Mutations in an antibody Fv modelled against a Pyrodictium helix-turn-helix protein

The target was an HTH crp-type domain-containing protein from Pyrodictium, and the sequence used may represent one domain of it. The site lay mainly on its strands and loops, where aromatic side chains sit beside several basic ones. All structures and binding effects described here were computed, and none was measured.

Target sequence: MRIDVSRLASTLLTLGYIYVTVDQLAYILGVSTRTAGRILAEMARRGLARRWSRRAYKLELPSRYEVSG

Starting Fv: VH: QVQLVQSGAEVKKPGSSVKVSCKASGGTFSNYAVSWVRQAPGQGLEWMGGIVPTRGTANYAQKFQGRVTITADESTSTAYMELSSLRSEDTAVYYCARDKEGYGLNSIPIPGELSIWGQGTTVTVSS VL: QSALTQPASVSASPGQSITISCTGTSSDVDRADPVSWYQQHPGKAPKLLIFDANKRASGVSHRFSGSKSGNTASLTISGLQAEDEADYYCASYDDDLGLVFGTGTKVTVL

Folding the sequences together gives this model.
Amino acid sequence: MRIDVSRLASTLLTLGYIYVTVDQLAYILGVSTRTAGRILAEMARRGLARRWSRRAYKLELPSRYEVSG
Amino acid sequence: QVQLVQSGAEVKKPGSSVKVSCKASGGTFSNYAVSWVRQAPGQGLEWMGGIVPTRGTANYAQKFQGRVTITADESTSTAYMELSSLRSEDTAVYYCARDKEGYGLNSIPIPGELSIWGQGTTVTVSS
Amino acid sequence: QSALTQPASVSASPGQSITISCTGTSSDVDRADPVSWYQQHPGKAPKLLIFDANKRASGVSHRFSGSKSGNTASLTISGLQAEDEADYYCASYDDDLGLVFGTGTKVTVL
Repeated sequence: MRIDVSRLASTLLTLGYIYVTVDQLAYILGVSTRTAGRILAEMARRGLARRWSRRAYKLELPSRYEVSG
Repeated sequence: QVQLVQSGAEVKKPGSSVKVSCKASGGTFSNYAVSWVRQAPGQGLEWMGGIVPTRGTANYAQKFQGRVTITADESTSTAYMELSSLRSEDTAVYYCARDKEGYGLNSIPIPGELSIWGQGTTVTVSS
Repeated sequence: QSALTQPASVSASPGQSITISCTGTSSDVDRADPVSWYQQHPGKAPKLLIFDANKRASGVSHRFSGSKSGNTASLTISGLQAEDEADYYCASYDDDLGLVFGTGTKVTVL
């Protein structure tokens, strides 16, 4: 199955995951830590997360220029 | 406004234990992590560990593993740090501090931005 | 073991600008890893000044700014005032060590 990292990041934030480690994501998705690490790195490249450390990431809502009402 | 109020100064003998409390006043801890940071006289800051009180799971610095116990009582909005087998080198000011960010479900404390600090508790270990 | 190295002391006259460096290994202060800065006056608890490398905490003067380039984070205090005389610590999270504080910098206002 192809992973939609934008949907995944949004889902994790909705579930209340502000910080996610490589190990946590591997457990949640049932994938290897290598695969989970690549997913988190891709989230970071897209601005959906920021690297906090080698194995931990902070999930962030995409940057918005204006808050629409 | 949330304030962190810590228990008073303590004088201890080597080999004993100390338990410092940290109460949130004007609010609660909710899903925020609480860290314990100590500072020996004339020295820098040293992270000891932390807890997310609503989860009850603590994370400890390796240096203190086995000697430190961090707990929380959500009903009283109070966190605790207990350090055992005290030595003279444990003489320090002990701070509690709350992380700037709230934590999600099943999160382990990953502190990095300590926005609210207690006033500190001086622990003196001497014979 | 990893350390965040800071100069032990920095001094300058009122009105001048100073910069405090914070340098670690690639595991502690990486280009992507966030750094925070704390101010501590004698006998007081630390106060968060800068988070996420360059964002000021609420109520912090715009005279304080942070930046990060490569493996070095920097805190700049412009328009130095007597009240800025304090100890300053950087910090970053490490997977193995937890929150790592820098060695600390004493700022003296001449």

Residues are numbered sequentially along each chain, without an antibody numbering scheme. In the starting model, heavy-chain CDR-H3 lay against target G16, Y19, Q24, W52 and K58. The light-chain loops met the target stretch from R50 to R55, forming salt bridges to its arginines through aspartates. A script chose the mutations, and each step was built on and compared with the current lead, initially the starting Fv.

The first step combined heavy-chain I110→M with light-chain D95→A, and the resulting binder was predicted to bind less avidly than the current lead. Heavy-chain I110 had packed on target Y19, while light-chain D95 had hydrogen-bonded to target S53 and the backbone of R54 and R55. Alanine has no side-chain acceptor for such bonds, which may have mattered. However, the variant could not be placed reliably, and the two effects were not separable.

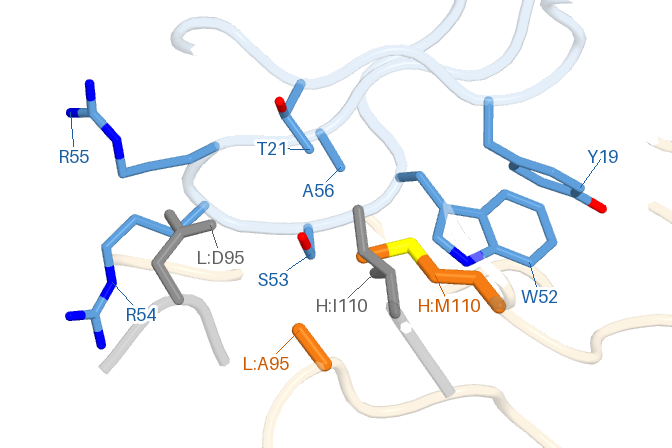
Heavy-chain I110→M and light-chain D95→A near target Y19 and S53 to R55, with old side chains in gray, new ones in orange and target residues in blue. Here and below, any dashes link polar atoms that lie close in one sampled model; only those that persist from model to model count as bonds in the text.

Taken together, heavy-chain Y103→H and G112→R appeared to disfavor binding in the model. The tyrosine had rested against target Y19, and the glycine had grazed target W52. An arginine there would add bulk and positive charge near an already basic surface, but no dependable structure emerged to test that explanation.

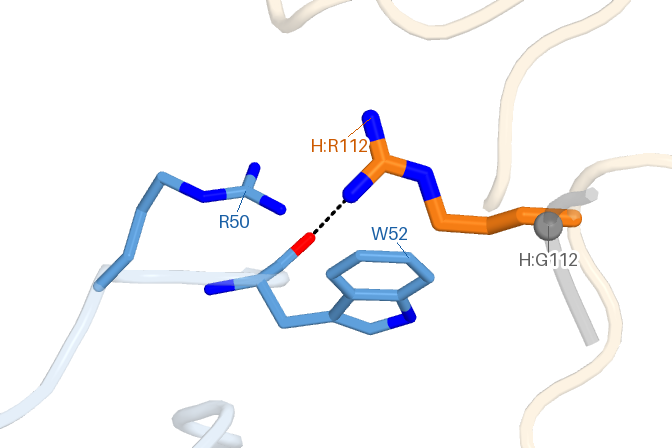
Heavy-chain G112→R beside target R50 and W52.

Following light-chain A32→G, predicted binding was essentially unaltered. The alanine had packed against target R51, whereas the glycine made only glancing contact, suggesting that the methyl group contributed little. The mutation was not retained at this step.

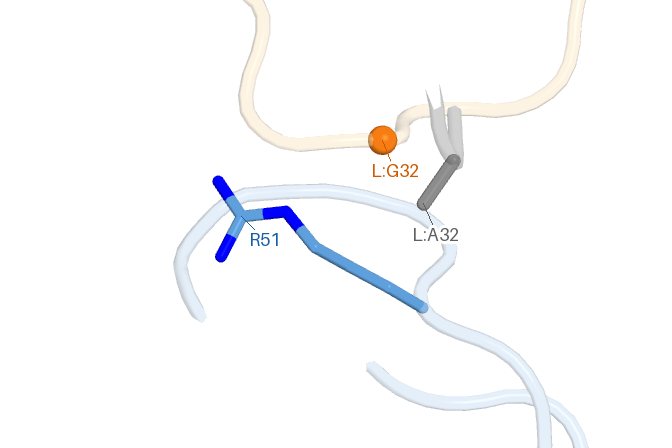
Light-chain A32→G beside target R51.

The binder with heavy-chain G102→R and L105→Y was expected to bind about as avidly as the current lead. Position 102 only brushed target I18 with either residue. Heavy-chain L105 had formed a main-chain hydrogen bond with target G16, while the tyrosine merely skimmed L15 and G16. Neither larger side chain found a substantial contact, and the lead was unchanged.

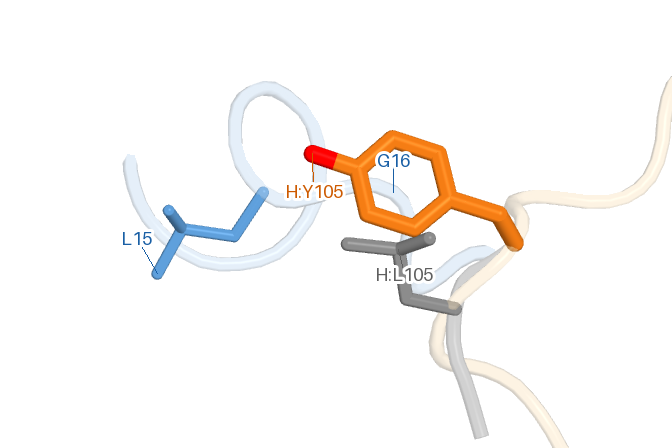
Heavy-chain L105→Y near target L15 and G16.

As a pair, heavy-chain I108→N and light-chain Y93→L were computed to disfavor binding. The isoleucine had had little contact with target Q24, but the tyrosine had packed on target W52 and S53. Loss of an aromatic face against the tryptophan was a plausible cause, although the variant's position on the target was uncertain and neither mutation was tested alone.

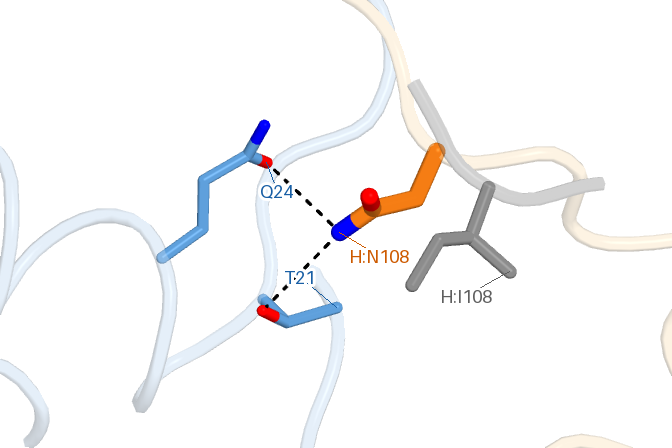
Heavy-chain I108→N near target T21 and Q24.

After light-chain A53→V, modelled binding stayed about the same. This CDR-L2 alanine had made no consistent contact, and valine only just reached target R50. The position appeared peripheral, and the lead stayed as it was.

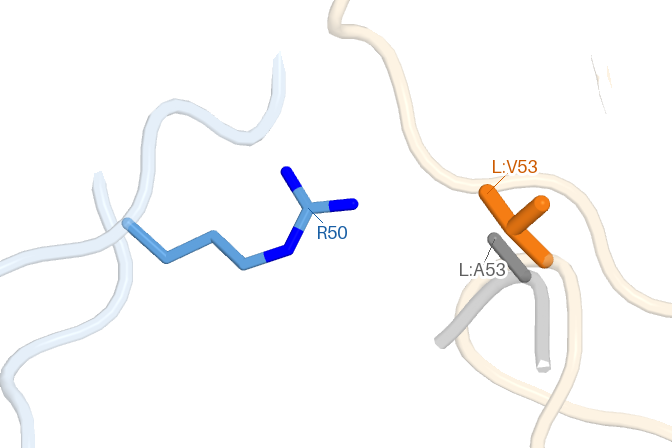
Light-chain A53→V near target R50.

With heavy-chain L105→V and light-chain S26→R, the binder was predicted to bind roughly as avidly as the current lead. Like the earlier tyrosine, valine lost the main-chain bond to target G16 and made faint contact with L15 and G16. The serine had had no stable contact, while the arginine brought a positive charge close to target R54. Neither change carried an evident net cost, and neither was kept.

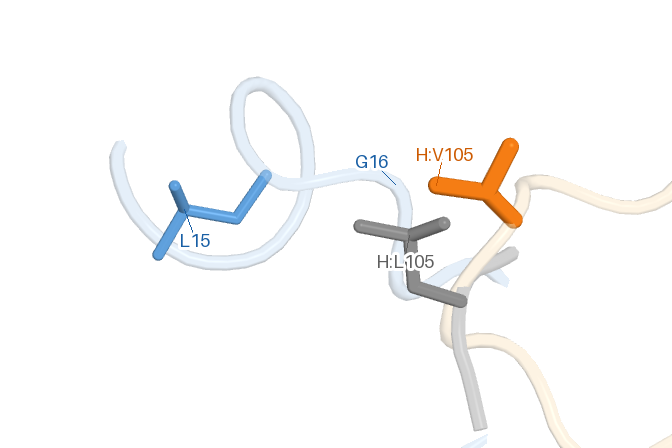
Heavy-chain L105→V near target L15 and G16.

In combination, heavy-chain I108→P and light-chain A53→V appeared to favor binding in the model. Where isoleucine had only grazed target Q24, proline packed against both Y19 and Q24, although a hydrogen bond between heavy-chain N106 and target Q24 was lost. The valine again scarcely reached target R50. Because it had been neutral alone, the gain probably came from the proline, whose ring may have both supplied a compact packing surface and restrained CDR-H3. Both mutations entered the current lead.

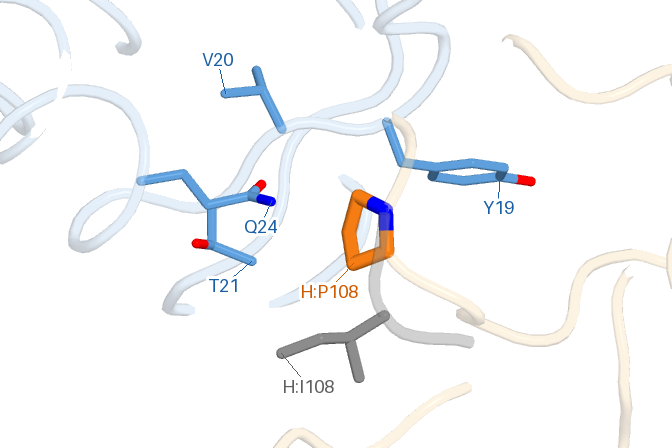
Heavy-chain I108→P against target Y19, V20, T21 and Q24.

Following light-chain P34→L, predicted binding was enhanced. Proline had packed on target R50 and W52. Leucine kept those contacts, extended to K58 and formed a main-chain hydrogen bond with R51. Neighboring light-chain D33 also gained packing and a main-chain bond with target R51, and heavy-chain P108 reached target T21. The longer side chain probably suited the tryptophan ring and the aliphatic stems of the basic residues, while removing proline freed a backbone amide and may have let CDR-L1 settle along the target strand. This mutation was carried forward.

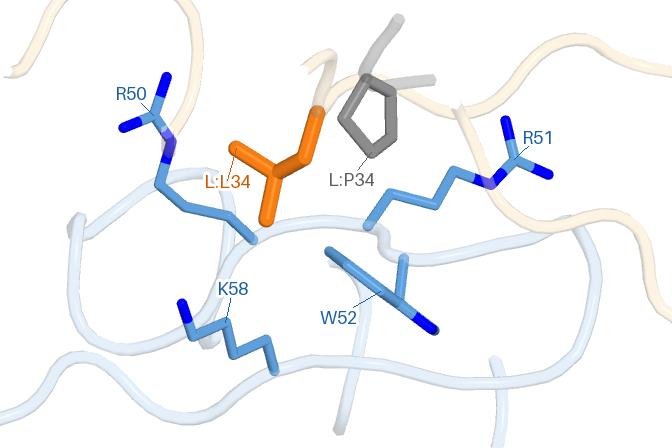
Light-chain P34→L among target R50, R51, W52 and K58.

The binder carrying heavy-chain I110→T and light-chain D95→L was expected to bind far less avidly than the current lead. Threonine offered less hydrophobic surface than the isoleucine that had packed on target Y19, and leucine could not reproduce the aspartate's hydrogen bonds to target S53 and the R55 backbone. No reliable complex was obtained. As in the first step, these positions changed together, so the loss could not be assigned to either.

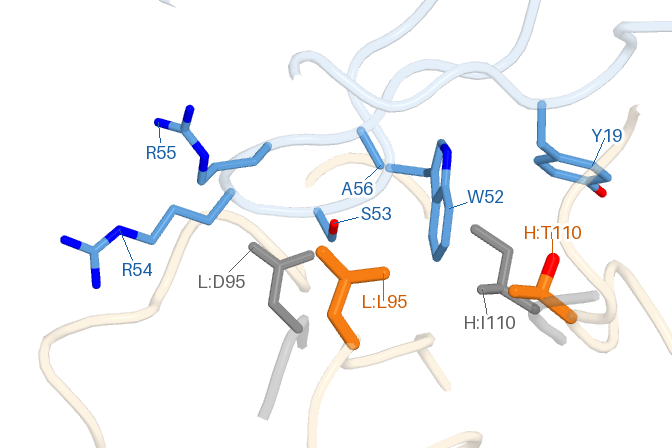
Light-chain D95→L and heavy-chain I110→T near target Y19 and W52 to A56.

Made together, heavy-chain Y103→N and light-chain A32→G were predicted to favor binding. The tyrosine by now only brushed target Y19, and the asparagine lightly touched G16 and Y19. Light-chain position 32 remained in slight contact with target R51 to S53. The larger changes lay elsewhere, as the binder shifted on the target. Heavy-chain L105 gained packing on target Y17 and heavy-chain I110 on target T21. Heavy-chain N106 exchanged a hydrogen bond to the target L15 backbone for one to the Y19 backbone, and heavy-chain S107 lost its bonds to the backbone of target I18 and Y19. The glycine's earlier neutrality hinted that the asparagine allowed this rearrangement, but that test had used a different lead. Both mutations were retained.

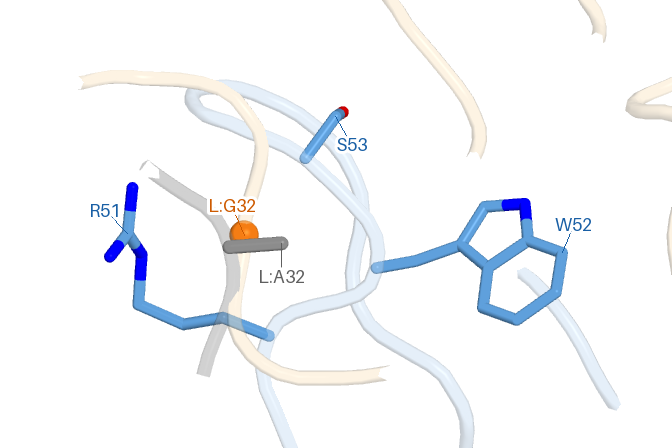
Light-chain A32→G beside target R51, W52 and S53.

Following heavy-chain P111→V and G112→M, computed binding was greatly reduced. The proline's backbone had hydrogen-bonded to target W52, and valine lost that bond while packing on Y19. Methionine packed on target W52, which glycine had hardly touched, and light-chain D95 gained a bond to the target R54 backbone. These added contacts did not explain the decline. The proline–glycine pair may have supported a loop shape that the replacements disturbed.

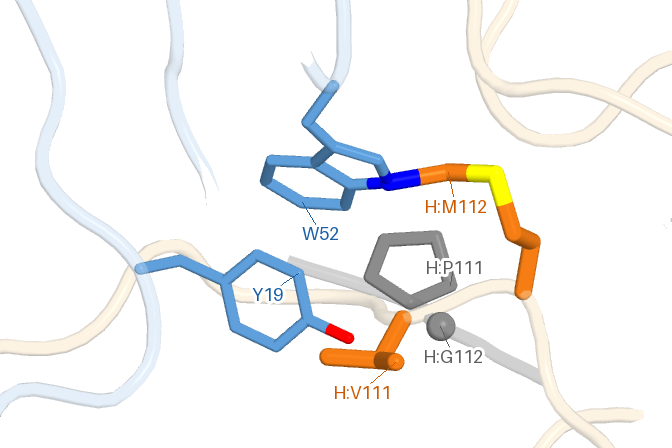
Heavy-chain G112→M and P111→V near target Y19 and W52, with the old binder laid onto the new pose.

The binder with light-chain A57→Y and D95→T was predicted to bind less avidly than the current lead. Position 57 had no consistent target contact in either form. Threonine preserved the hydrogen bond to target S53 and the packing on R55, but lost the bond to the R55 backbone. Heavy-chain G104 also lost its main-chain bond to target G16, and heavy-chain K100 approached the like-charged target K58. A hydroxyl may have been only a partial substitute for a carboxylate in this basic loop, though the tyrosine's effect could not be excluded.

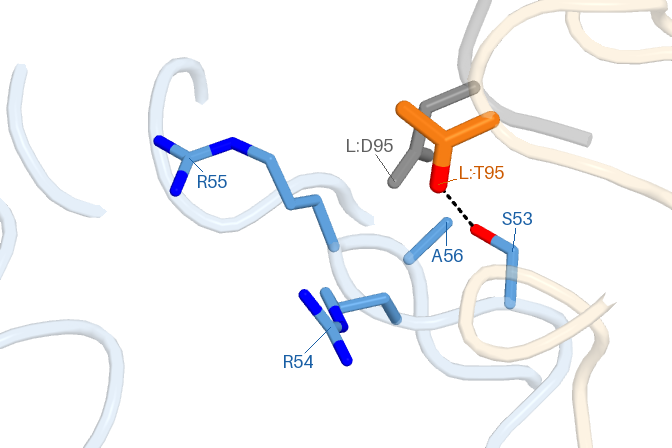
Light-chain D95→T beside target S53, R54, R55 and A56.

Jointly, heavy-chain E101→L and light-chain Y93→R appeared to disfavor binding strongly in the model. The glutamate had packed on target I18 and L61, whereas leucine made no stable contact. Arginine kept the tyrosine's contact with target W52 but not with S53. The binder shifted, and heavy-chain I110 left target Y19 and T21, while heavy-chain G104 lost its bond to target G16. New packing by heavy-chain L105 and P108 evidently did not compensate. Both mutations made the binder more positive, which probably suited this basic site poorly.

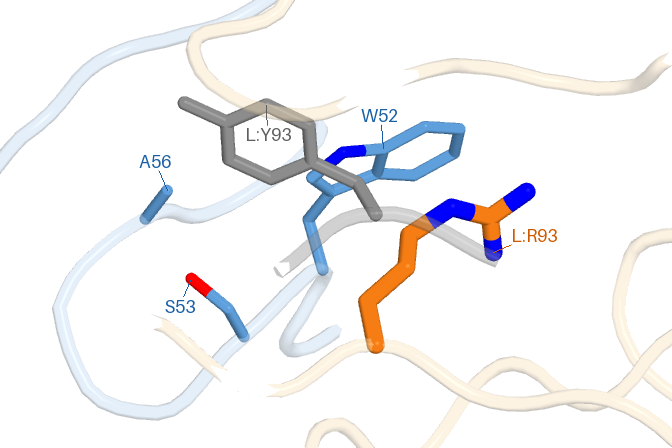
Light-chain Y93→R near target W52, S53 and A56.

After heavy-chain L105→H and light-chain G32→V, predicted binding fell sharply. Histidine gave up the leucine's packing on target Y17, instead packing on G16 and hydrogen-bonding to the backbone of L15 and G16. Valine lost the glycine's slight contacts with target R51 to S53. In the shifted complex, heavy-chain N106 and S107 also bonded to target G16, but the heavy-chain contacts of E101 with target I18, G104 with target G16 and N106 with the target Y19 backbone disappeared. Position 105 had tolerated substitution before it packed on target Y17, so its importance may have depended on the newer arrangement. The branched valine could equally have disturbed CDR-L1.

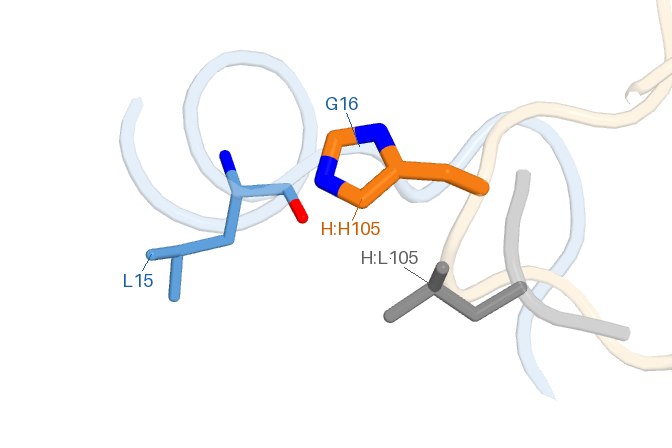
Heavy-chain L105→H near target L15 and G16, with the old binder laid onto the new pose.

The best design overall carried heavy-chain Y103→N and I108→P with light-chain A32→G, P34→L and A53→V. It was predicted to bind far better than the starting Fv, and its interface was modelled with confidence.

Final Fv: VH: QVQLVQSGAEVKKPGSSVKVSCKASGGTFSNYAVSWVRQAPGQGLEWMGGIVPTRGTANYAQKFQGRVTITADESTSTAYMELSSLRSEDTAVYYCARDKEGNGLNSPPIPGELSIWGQGTTVTVSS VL: QSALTQPASVSASPGQSITISCTGTSSDVDRGDLVSWYQQHPGKAPKLLIFDVNKRASGVSHRFSGSKSGNTASLTISGLQAEDEADYYCASYDDDLGLVFGTGTKVTVL

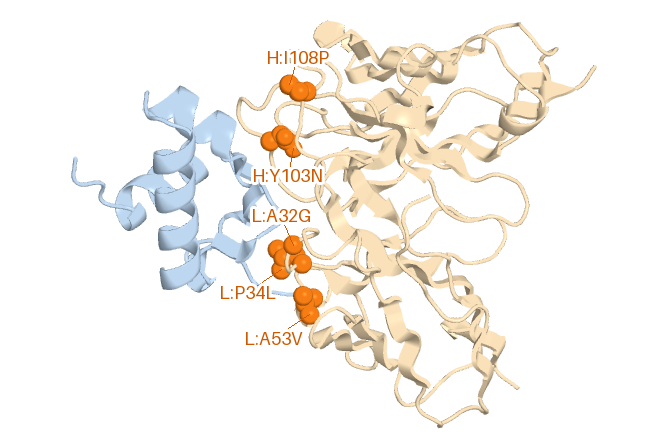
The whole final complex, with the target in pale blue, the binder in pale orange and side chains that differ from the start as orange spheres.

Overall, the predictions favored hydrophobic packing around the target's aromatic residues, bordered by acidic side chains. On the heavy chain, L105 covered target Y17, I110 lay on target Y19 to T21, and a compact proline suited position 108. Heavy-chain G104, N106 and P111 supplied hydrogen bonds, E101 packed on target I18 and L61, and E113 engaged target Y19, W52 and K58. On the light chain, leucine at 34 and an aromatic ring at 93 flanked target W52, with the leucine having the clearest individual support. Light-chain D30, D33 and D52 paired with target R54, R51 and K58 respectively, and D95 hydrogen-bonded to the target S53 to R55 loop.

The predictions argued against replacing light-chain D95 or Y93, heavy-chain I110 or the heavy-chain P111–G112 pair, and against adding positive charge close to target W52, although all this evidence came from paired mutations. They favored a small residue at light-chain 32, and designs that preserved the fit of CDR-H3 along target G16 to T21 over those that traded it for new contacts.